Minibinder design against a macadamia NAC domain protein

The target is NAC domain-containing protein 2-like isoform X1 from Macadamia integrifolia, a member of a plant transcription factor family.

Target sequence: MDRGKEVKVSIPDLPGVRFRPDDCEVLYFLKDKLLGRLELPPGLIQENIDPYIYDPMELPKGDGFKRDKKAFFFTNKKENQTTKDGFWGHTTTEHIFDHDHILGLKKELVFSWAIQNQIIKTNWVSHEYSISPAIFSDEERRSIGEKIESYVVCGIHYKFVDPYDMSDEE

Starting binder, 71 residues: MLSEEEEEKALRVARRLARQIFFFLKQGDYEDEEEAVEEELNAFEKAGFPLSVSADLVLDELRELIEEDRR

Modelled complex:
Amino acid sequence: MDRGKEVKVSIPDLPGVRFRPDDCEVLYFLKDKLLGRLELPPGLIQENIDPYIYDPMELPKGDGFKRDKKAFFFTNKKENQTTKDGFWGHTTTEHIFDHDHILGLKKELVFSWAIQNQIIKTNWVSHEYSISPAIFSDEERRSIGEKIESYVVCGIHYKFVDPYDMSDEE
Amino acid sequence: MLSEEEEEKALRVARRLARQIFFFLKQGDYEDEEEAVEEELNAFEKAGFPLSVSADLVLDELRELIEEDRR
Repeated sequence: MDRGKEVKVSIPDLPGVRFRPDDCEVLYFLKDKLLGRLELPPGLIQENIDPYIYDPMELPKGDGFKRDKKAFFFTNKKENQTTKDGFWGHTTTEHIFDHDHILGLKKELVFSWAIQNQIIKTNWVSHEYSISPAIFSDEERRSIGEKIESYVVCGIHYKFVDPYDMSDEE
Repeated sequence: MLSEEEEEKALRVARRLARQIFFFLKQGDYEDEEEAVEEELNAFEKAGFPLSVSADLVLDELRELIEEDRR
């Protein structure tokens, strides 16, 4: 019963701590980032890599991906999310609320390979979060400008098959 | 029996799957190359998007990637 087998020390990562923000937390990080007051340790949400131009298995995901199984990125929306071997396709959109107030949107994107004239969906998923302009004051909106509508967080992960999730219903 | 066009498509699929499996092996998600290939082919089938490629072809492509990386 020895602690020696666990990954116990990370700077700033503590043993057993995973970065798993819920939808509201992600959007509050985005809000604080836009206001210039985000206080997360560097590298938990990456800034210097556009995740949507990479095939996801080639995307540099940071040291924490093995632990968290998800990587987060601040980036800007793009009209075209095509990569070397495929593209990210939008599937669904969900409104995220804090109590009875809209906080933002959560889009799901799925990576597909494009091979000749065939599209093959993969299990790579991006959750893309956009903040609602309504949560900012008029002064804040003027200060931030167009980034409110263009700047997003995306979280990218691979959806390993769970037998219960893949049951066909007839 | 695959046509020449179908064989070329199968090779392209195998290469892409091999690059994905190579990433997972480096992450420690699998310990064995043959197991990883079989598990990933099965995952696509269970997701409703079965890949029409042989495990041997994927494994061949995976081993080439591993050899290139060892350089």

The target's site includes strand residues Trp113, Ile115, Ile120, Trp124 and Tyr158, helix residues Met57, Glu58 and Phe65, and loop residues Asp55, Asp85, Phe160 and Val161. The binder meets it mainly through two helices. Below, residues numbered 51 or lower are the binder's, and higher numbers are the target's.

Every structure and binding outcome here comes from computation, not from measurement. Each variant is built on the baseline, the best design up to that point, and compared with it.

1. Glu39→His is predicted to strengthen binding greatly. Glutamate at this position in helix 2 has no steady partner, whereas histidine hydrogen-bonds to the backbone of target Val161 and lies against Val161 and Pro163. A ring that can donate a hydrogen bond probably suits this largely nonpolar loop better than a carboxylate does. The variant becomes the baseline.

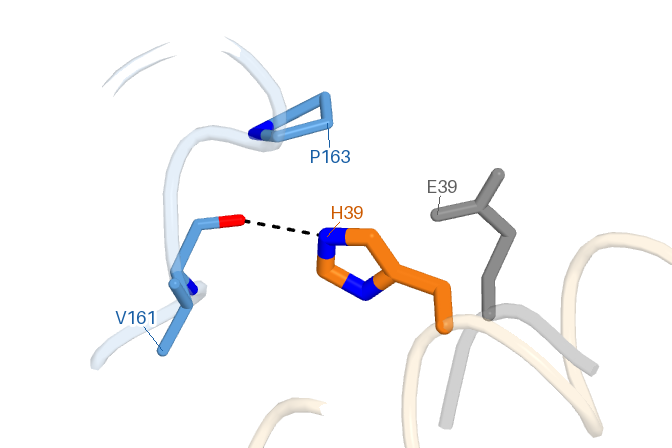
Glu39→His beside target Val161 and Pro163, with the old side chain gray, the new one orange and target residues blue. Only one of the repeated predictions is pictured each time, with dashes for its possible hydrogen bonds; the discussion ignores those that don't recur across predictions.

2. Ala43→Val is predicted to weaken binding. Alanine in helix 2 rests on target Val161, but valine only grazes Asn123, Val161 and Met166, and binder Tyr30 and Glu40 lose their packing on Phe160 and Tyr158. The branched side chain may keep the helix from settling closely. Ala43 stays.

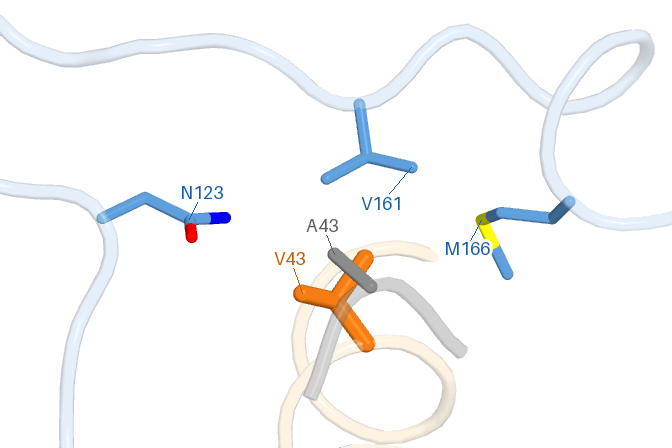
Ala43→Val with target Asn123, Val161 and Met166.

3. With Lys9→Arg, Arg19→Asn and Phe24→Tyr, the binder is far less likely to bind, by the model. No reliable pose emerges, so only the old contacts in helix 1 can guide an explanation. Lys9 hydrogen-bonds to target Gln118, Arg19 pairs with Asp85, and Phe24 sits against Trp124, Tyr158 and Phe160. Losing the charge or adding a hydroxyl to the aromatic cluster could each be costly. The baseline stands.

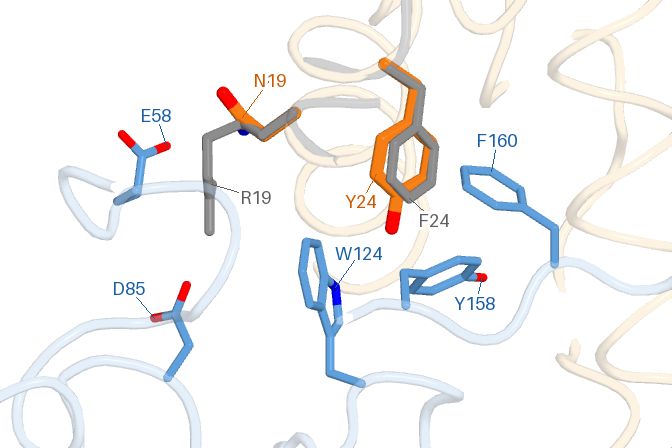
Phe24→Tyr and Arg19→Asn, with the variant laid onto the earlier design's pose, near target Glu58, Asp85, Trp124, Tyr158 and Phe160.

4. Arg16→Lys, His39→Glu and Lys46→Arg together are predicted to destabilize the complex. Lys16 in helix 1 keeps the salt bridge to target Asp85 and adds one to Asp55, but gives up arginine's backbone hydrogen bonds and its contact with Ile115. In helix 2, positions 39 and 46 both let go of Val161. Undoing the gain of variant 1 is a likely contributor, and the edits are dropped.

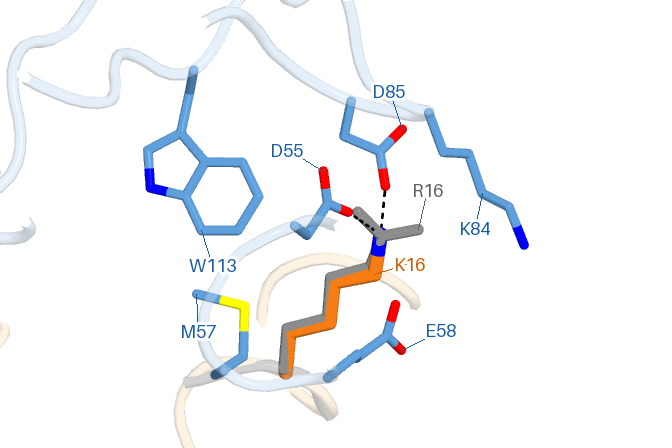
Arg16→Lys, with the old binder laid onto the new pose, among target Asp55, Met57, Glu58, Asp85 and Trp113.

5. Asn42→Arg, Ala47→Asn and Phe49→Asn give a variant that is superior by the score. The old residues, in helix 2 and the following loop, have little or no target contact. Now Arg42 lies against target Met166, both asparagines hydrogen-bond to the Lys121 backbone, Asn47 also bonds to Asn123, and Asn49 rests on Ile120. Small amides plausibly suit this stretch of accessible backbone, though no edit can be credited alone. All three are carried forward.

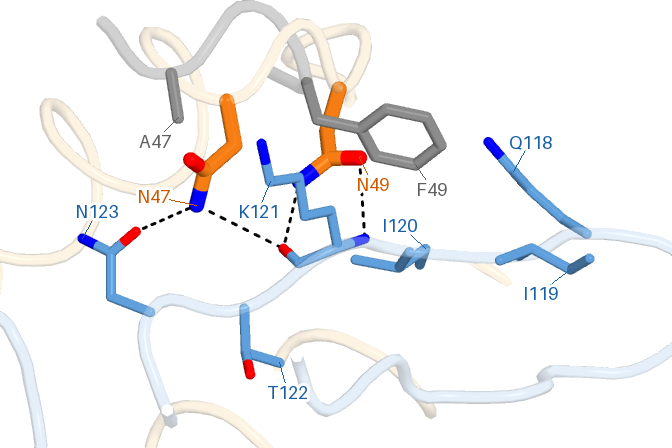
Phe49→Asn and Ala47→Asn along target Ile120, Lys121, Thr122 and Asn123.

6. The set Asp29→Val, Arg42→Lys and Ala43→Arg is predicted to be damaging. Valine in the loop between the helices cannot keep the salt bridge to target Lys69, and Lys42 touches Pro163 instead of Met166. Arg43 reaches Tyr158, Phe160 and the Val161 backbone, while binder His39 loses its own bond to that backbone. The new contacts apparently fail to repay the losses, and the baseline is unchanged.

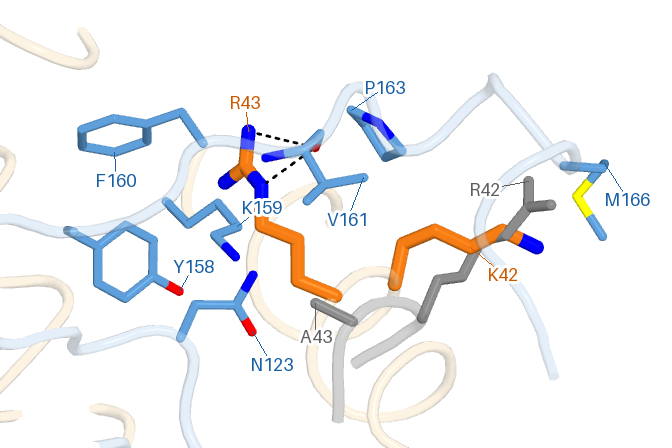
Ala43→Arg and Arg42→Lys near target Tyr158, Phe160, Val161, Pro163 and Met166.

7. Lys9→Phe, Arg12→Ser and Gln20→Ile, all in helix 1, are predicted to stabilize the complex. Where lysine makes only glancing contact, Phe9 settles against target Ile115, Gln116, Gln118 and Ile120. Ser12 touches Ile115 as arginine does. Ile20 gives up glutamine's hydrogen bonds to Trp124 and Tyr158, but fits among Met57, Trp113, Thr122 and Tyr158. Better burial of nonpolar surface is a reasonable explanation for the combined gain. This is the new baseline.

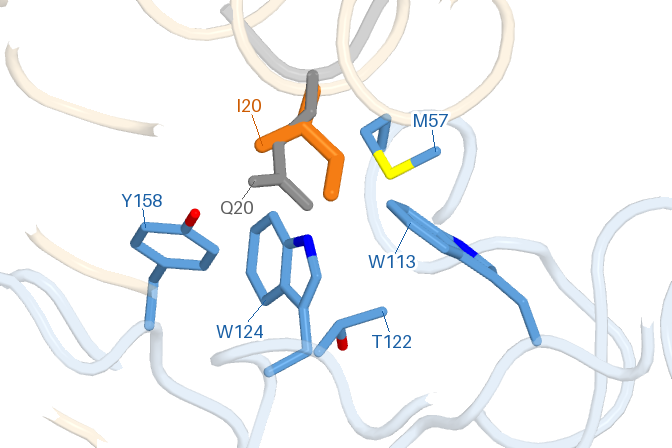
Gln20→Ile among target Met57, Trp113, Thr122, Trp124 and Tyr158.

8. Arg16→His makes the binder less likely to bind, by the model. Histidine still touches target Asp85, Trp113 and Ile115, but the hydrogen bond to the Asp85 backbone disappears. A shorter, mostly neutral side chain is probably a poorer neighbor for the aspartate. Arg16 is retained.

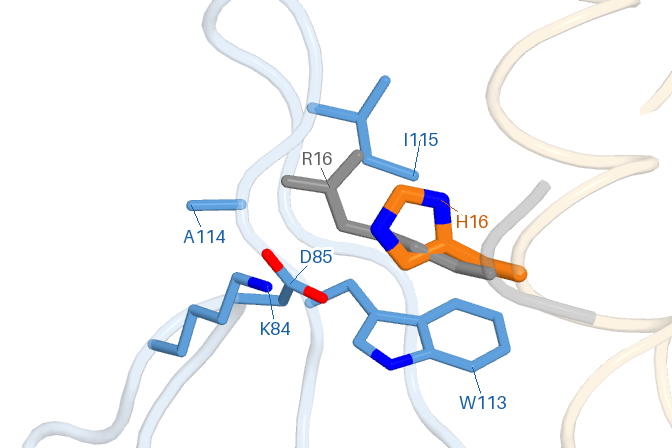
Arg16→His beside target Asp85, Trp113 and Ile115.

9. Phe23→Ile, Asp29→Gln and Glu40→Asp are predicted to weaken binding severely, and the model cannot place the variant with confidence. In the baseline, Phe23 of helix 1 contacts target Met57, Lys61, Phe65 and Trp124, Asp29 pairs with Lys69, and Glu40 of helix 2 hydrogen-bonds to Tyr158. The edits remove a ring, a charge and some reach, any of which could matter. None is kept.

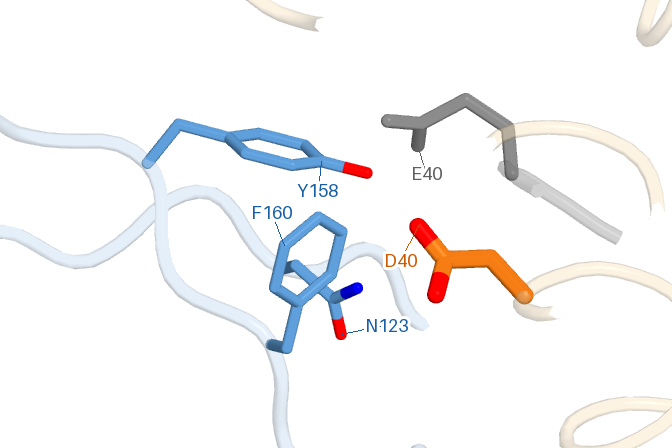
Glu40→Asp with target Asn123, Tyr158 and Phe160.

10. The variant with Gln27→Glu, Ala43→Ile and Phe44→Thr is inferior by the score. Gln27, in helix 1, lies against target Phe65 and Lys66, while glutamate hardly reaches them. Ile43 shifts from Val161 to Asn123. In helix 2, threonine loses Phe44's contact with Trp113 and Thr122, probably because it is too small to fill the space. The baseline holds.

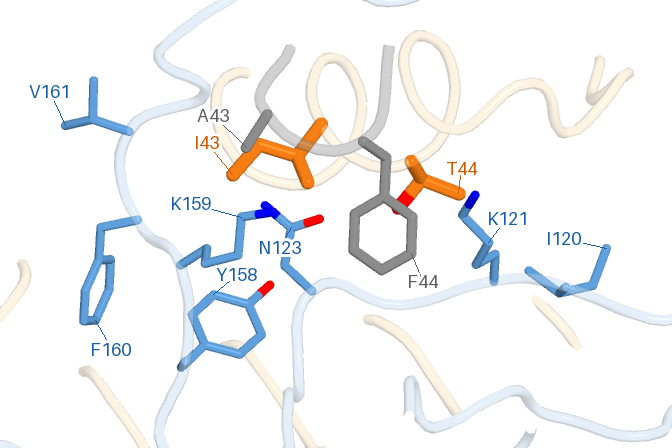
Phe44→Thr and Ala43→Ile near target Ile120, Asn123, Tyr158 and Val161.

11. Val13→Ile, Gln27→Leu and Ala43→Val are predicted to destabilize the complex. Ile13 in helix 1 packs more fully on target Trp113, Ile115 and Ile120, and Val43 touches Asn123 and Val161, but binder Phe44 loses Trp113 and Thr122. Leu27 stays against Phe65 and Lys66, although the main-chain hydrogen bond to Lys66 is gone. The added bulk may displace existing packing, and Val43 already scores poorly alone. The variant is set aside.

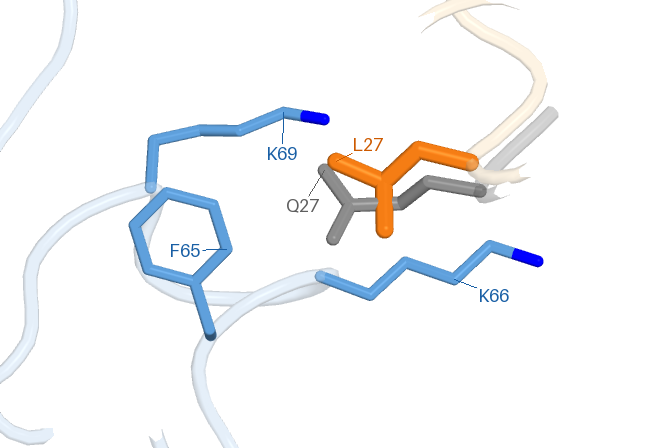
Gln27→Leu beside target Phe65, Lys66 and Lys69.

12. Arg19→Gln, Phe23→Met and Gln27→Asp lower the chance of binding, by the model. Neutral Gln19 forfeits salt bridges to target Asp55, Glu58 and Asp85. Met23 keeps Met57 and Trp124 but misses Lys61 and Phe65, and Asp27 retains only Lys66. Helix 1 seems to lose both charge pairing and coverage of Phe65, and the edits go no further.

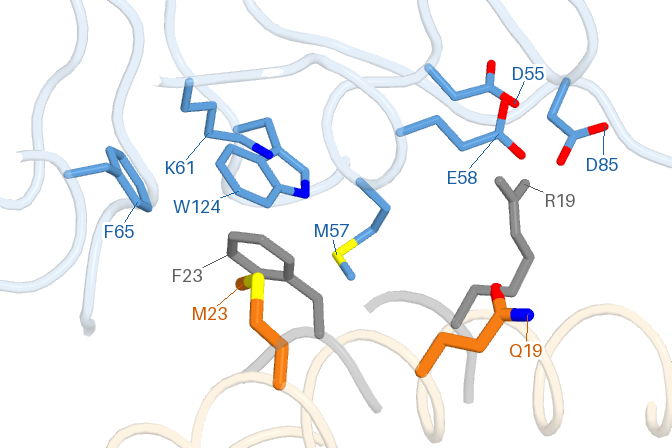
Phe23→Met and Arg19→Gln with target Asp55, Met57, Glu58, Phe65, Asp85 and Trp124.

13. Arg16→Lys alone is predicted to be tolerated, with essentially no change. Lysine replaces the hydrogen bond to the target Asp85 backbone with a salt bridge to its side chain, and still lies along Trp113 and Ile115. Compared with histidine, this suggests that a long, positive side chain matters more than that particular bond. It also points to the other edits as the cost in variant 4. The baseline keeps arginine.

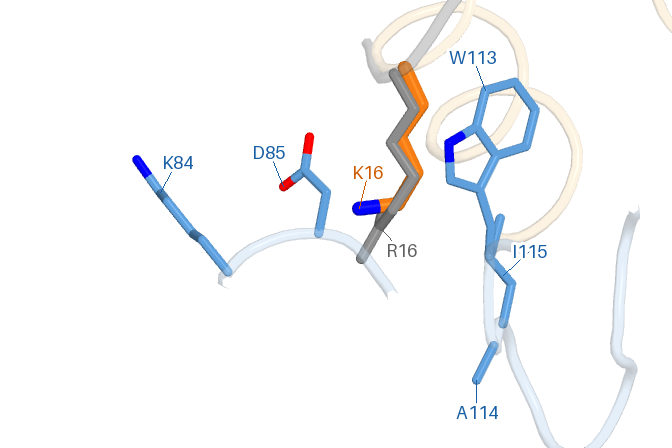
Arg16→Lys beside target Asp85, Trp113 and Ile115.

14. Ser12→Ala, Arg16→His and Ala43→Lys are predicted to be highly damaging. Ala12 keeps the contact with target Ile115, and His16 again lacks the bond to Asp85. Lys43 leaves Val161 and merely brushes Asn123 and Lys159, while binder Phe44 slips off Thr122. The drop exceeds that for His16 alone, possibly because position 43 is again enlarged. The variant is discarded.

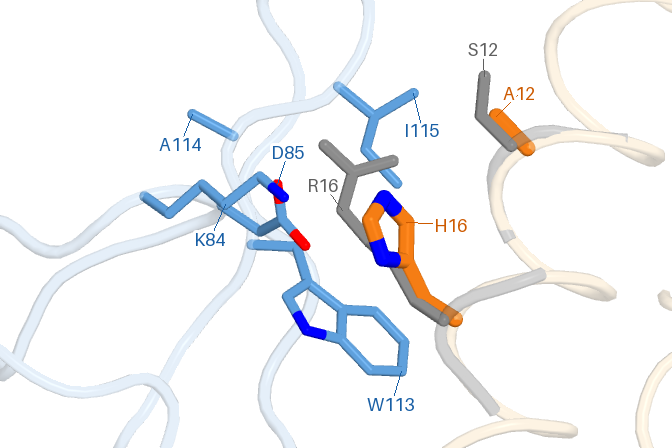
Arg16→His and Ser12→Ala near target Asp85, Trp113 and Ile115.

15. Arg19→Val, Phe24→His and Glu40→Tyr produce a variant far inferior by the score, with no dependable pose. The edits remove the charge facing target Asp55, Glu58 and Asp85, put a polar ring against Trp124, Tyr158 and Phe160, and swap a hydrogen-bond partner of Tyr158 for a bulky aromatic. Their separate effects are unknown, and the baseline remains.

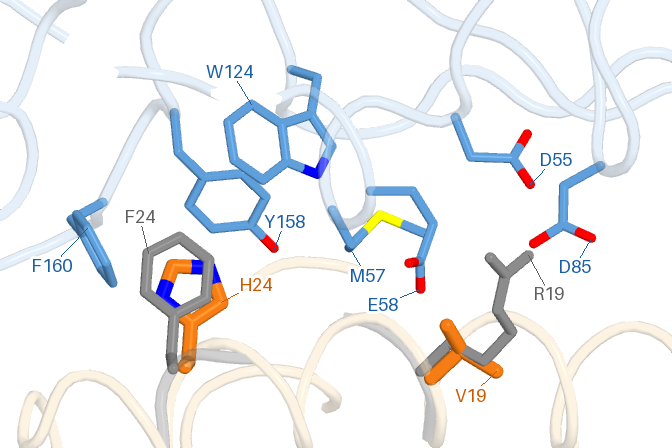
Arg19→Val and Phe24→His, with the variant laid onto the earlier design's pose, near target Asp55, Glu58, Asp85, Trp124, Tyr158 and Phe160.

16. Phe9→Leu is predicted to weaken binding. Leucine keeps target Ile115 and Gln118 but loses Gln116 and Ile120, and farther along helix 1, Arg19 loses its salt bridges to Asp55 and Glu58. The broad ring probably covers this patch better than a smaller hydrophobic group can. Phe9 stays.

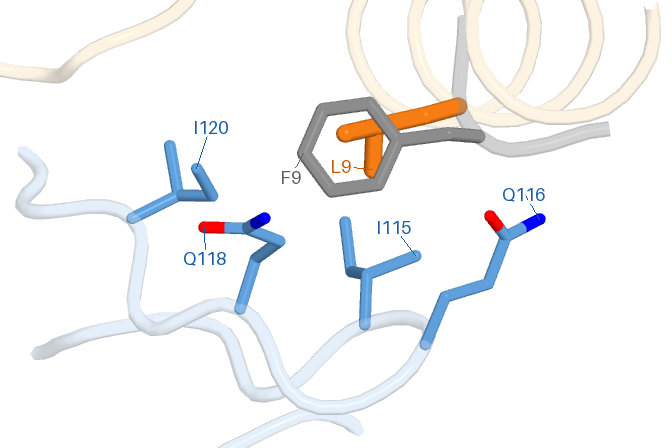
Phe9→Leu against target Ile115, Gln116, Gln118 and Ile120.

17. Tyr30→Leu is predicted to destabilize the complex sharply. Both side chains, in the loop between the helices, only skim target Phe160, so local contacts do not explain the drop. Binder Arg16 and Arg19 lose some contacts, hinting that tyrosine may help position helix 1. The edit is not adopted.

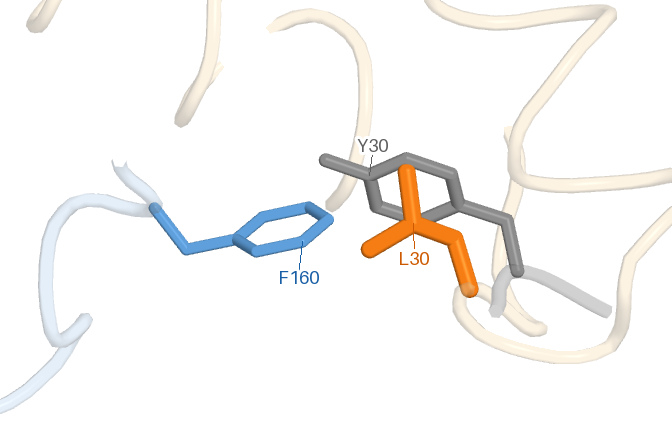
Tyr30→Leu beside target Phe160.

The best design overall is variant 7, which is far superior to the start by the score and has a confidently predicted interface. It carries Lys9→Phe, Arg12→Ser, Gln20→Ile, Glu39→His, Asn42→Arg, Ala47→Asn and Phe49→Asn.

Final binder: MLSEEEEEFALSVARRLARIIFFFLKQGDYEDEEEAVEHELRAFEKNGNPLSVSADLVLDELRELIEEDRR

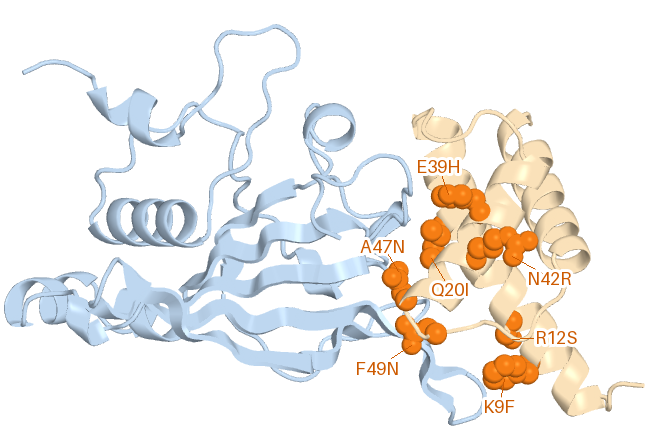
The whole final complex, with the target pale blue, the binder pale orange and side chains that differ from the start as orange spheres.

Against this target, the predictions favor a first helix that combines nonpolar packing with positive charge. Binder Phe9 covers the patch around target Ile115 and Ile120, Ile20 fits between Met57, Trp113 and Tyr158, and Phe23 and Phe24 meet the aromatics Phe65, Trp124, Tyr158 and Phe160. Position 16 suits arginine or lysine beside Asp85, and Arg19 faces the acidic Asp55, Glu58 and Asp85.

In and after helix 2, they favor His39 bonding to the target Val161 backbone, a small Ala43, Glu40 on Tyr158, Phe44 on Trp113, and asparagines at 47 and 49 near Lys121 and Asn123. Gln27 on Lys66 and Asp29 on Lys69 hold the edge of the site. Single edits support the choices at 9, 16, 39 and 43, while the others rest on contacts and combined edits.

The predictions argue against leucine at 9, histidine at 16, glutamate at 39 and extra bulk at 43. They also caution against neutralizing Arg19 or replacing the interface phenylalanines, and they favor keeping Tyr30 even though it makes little contact with the target.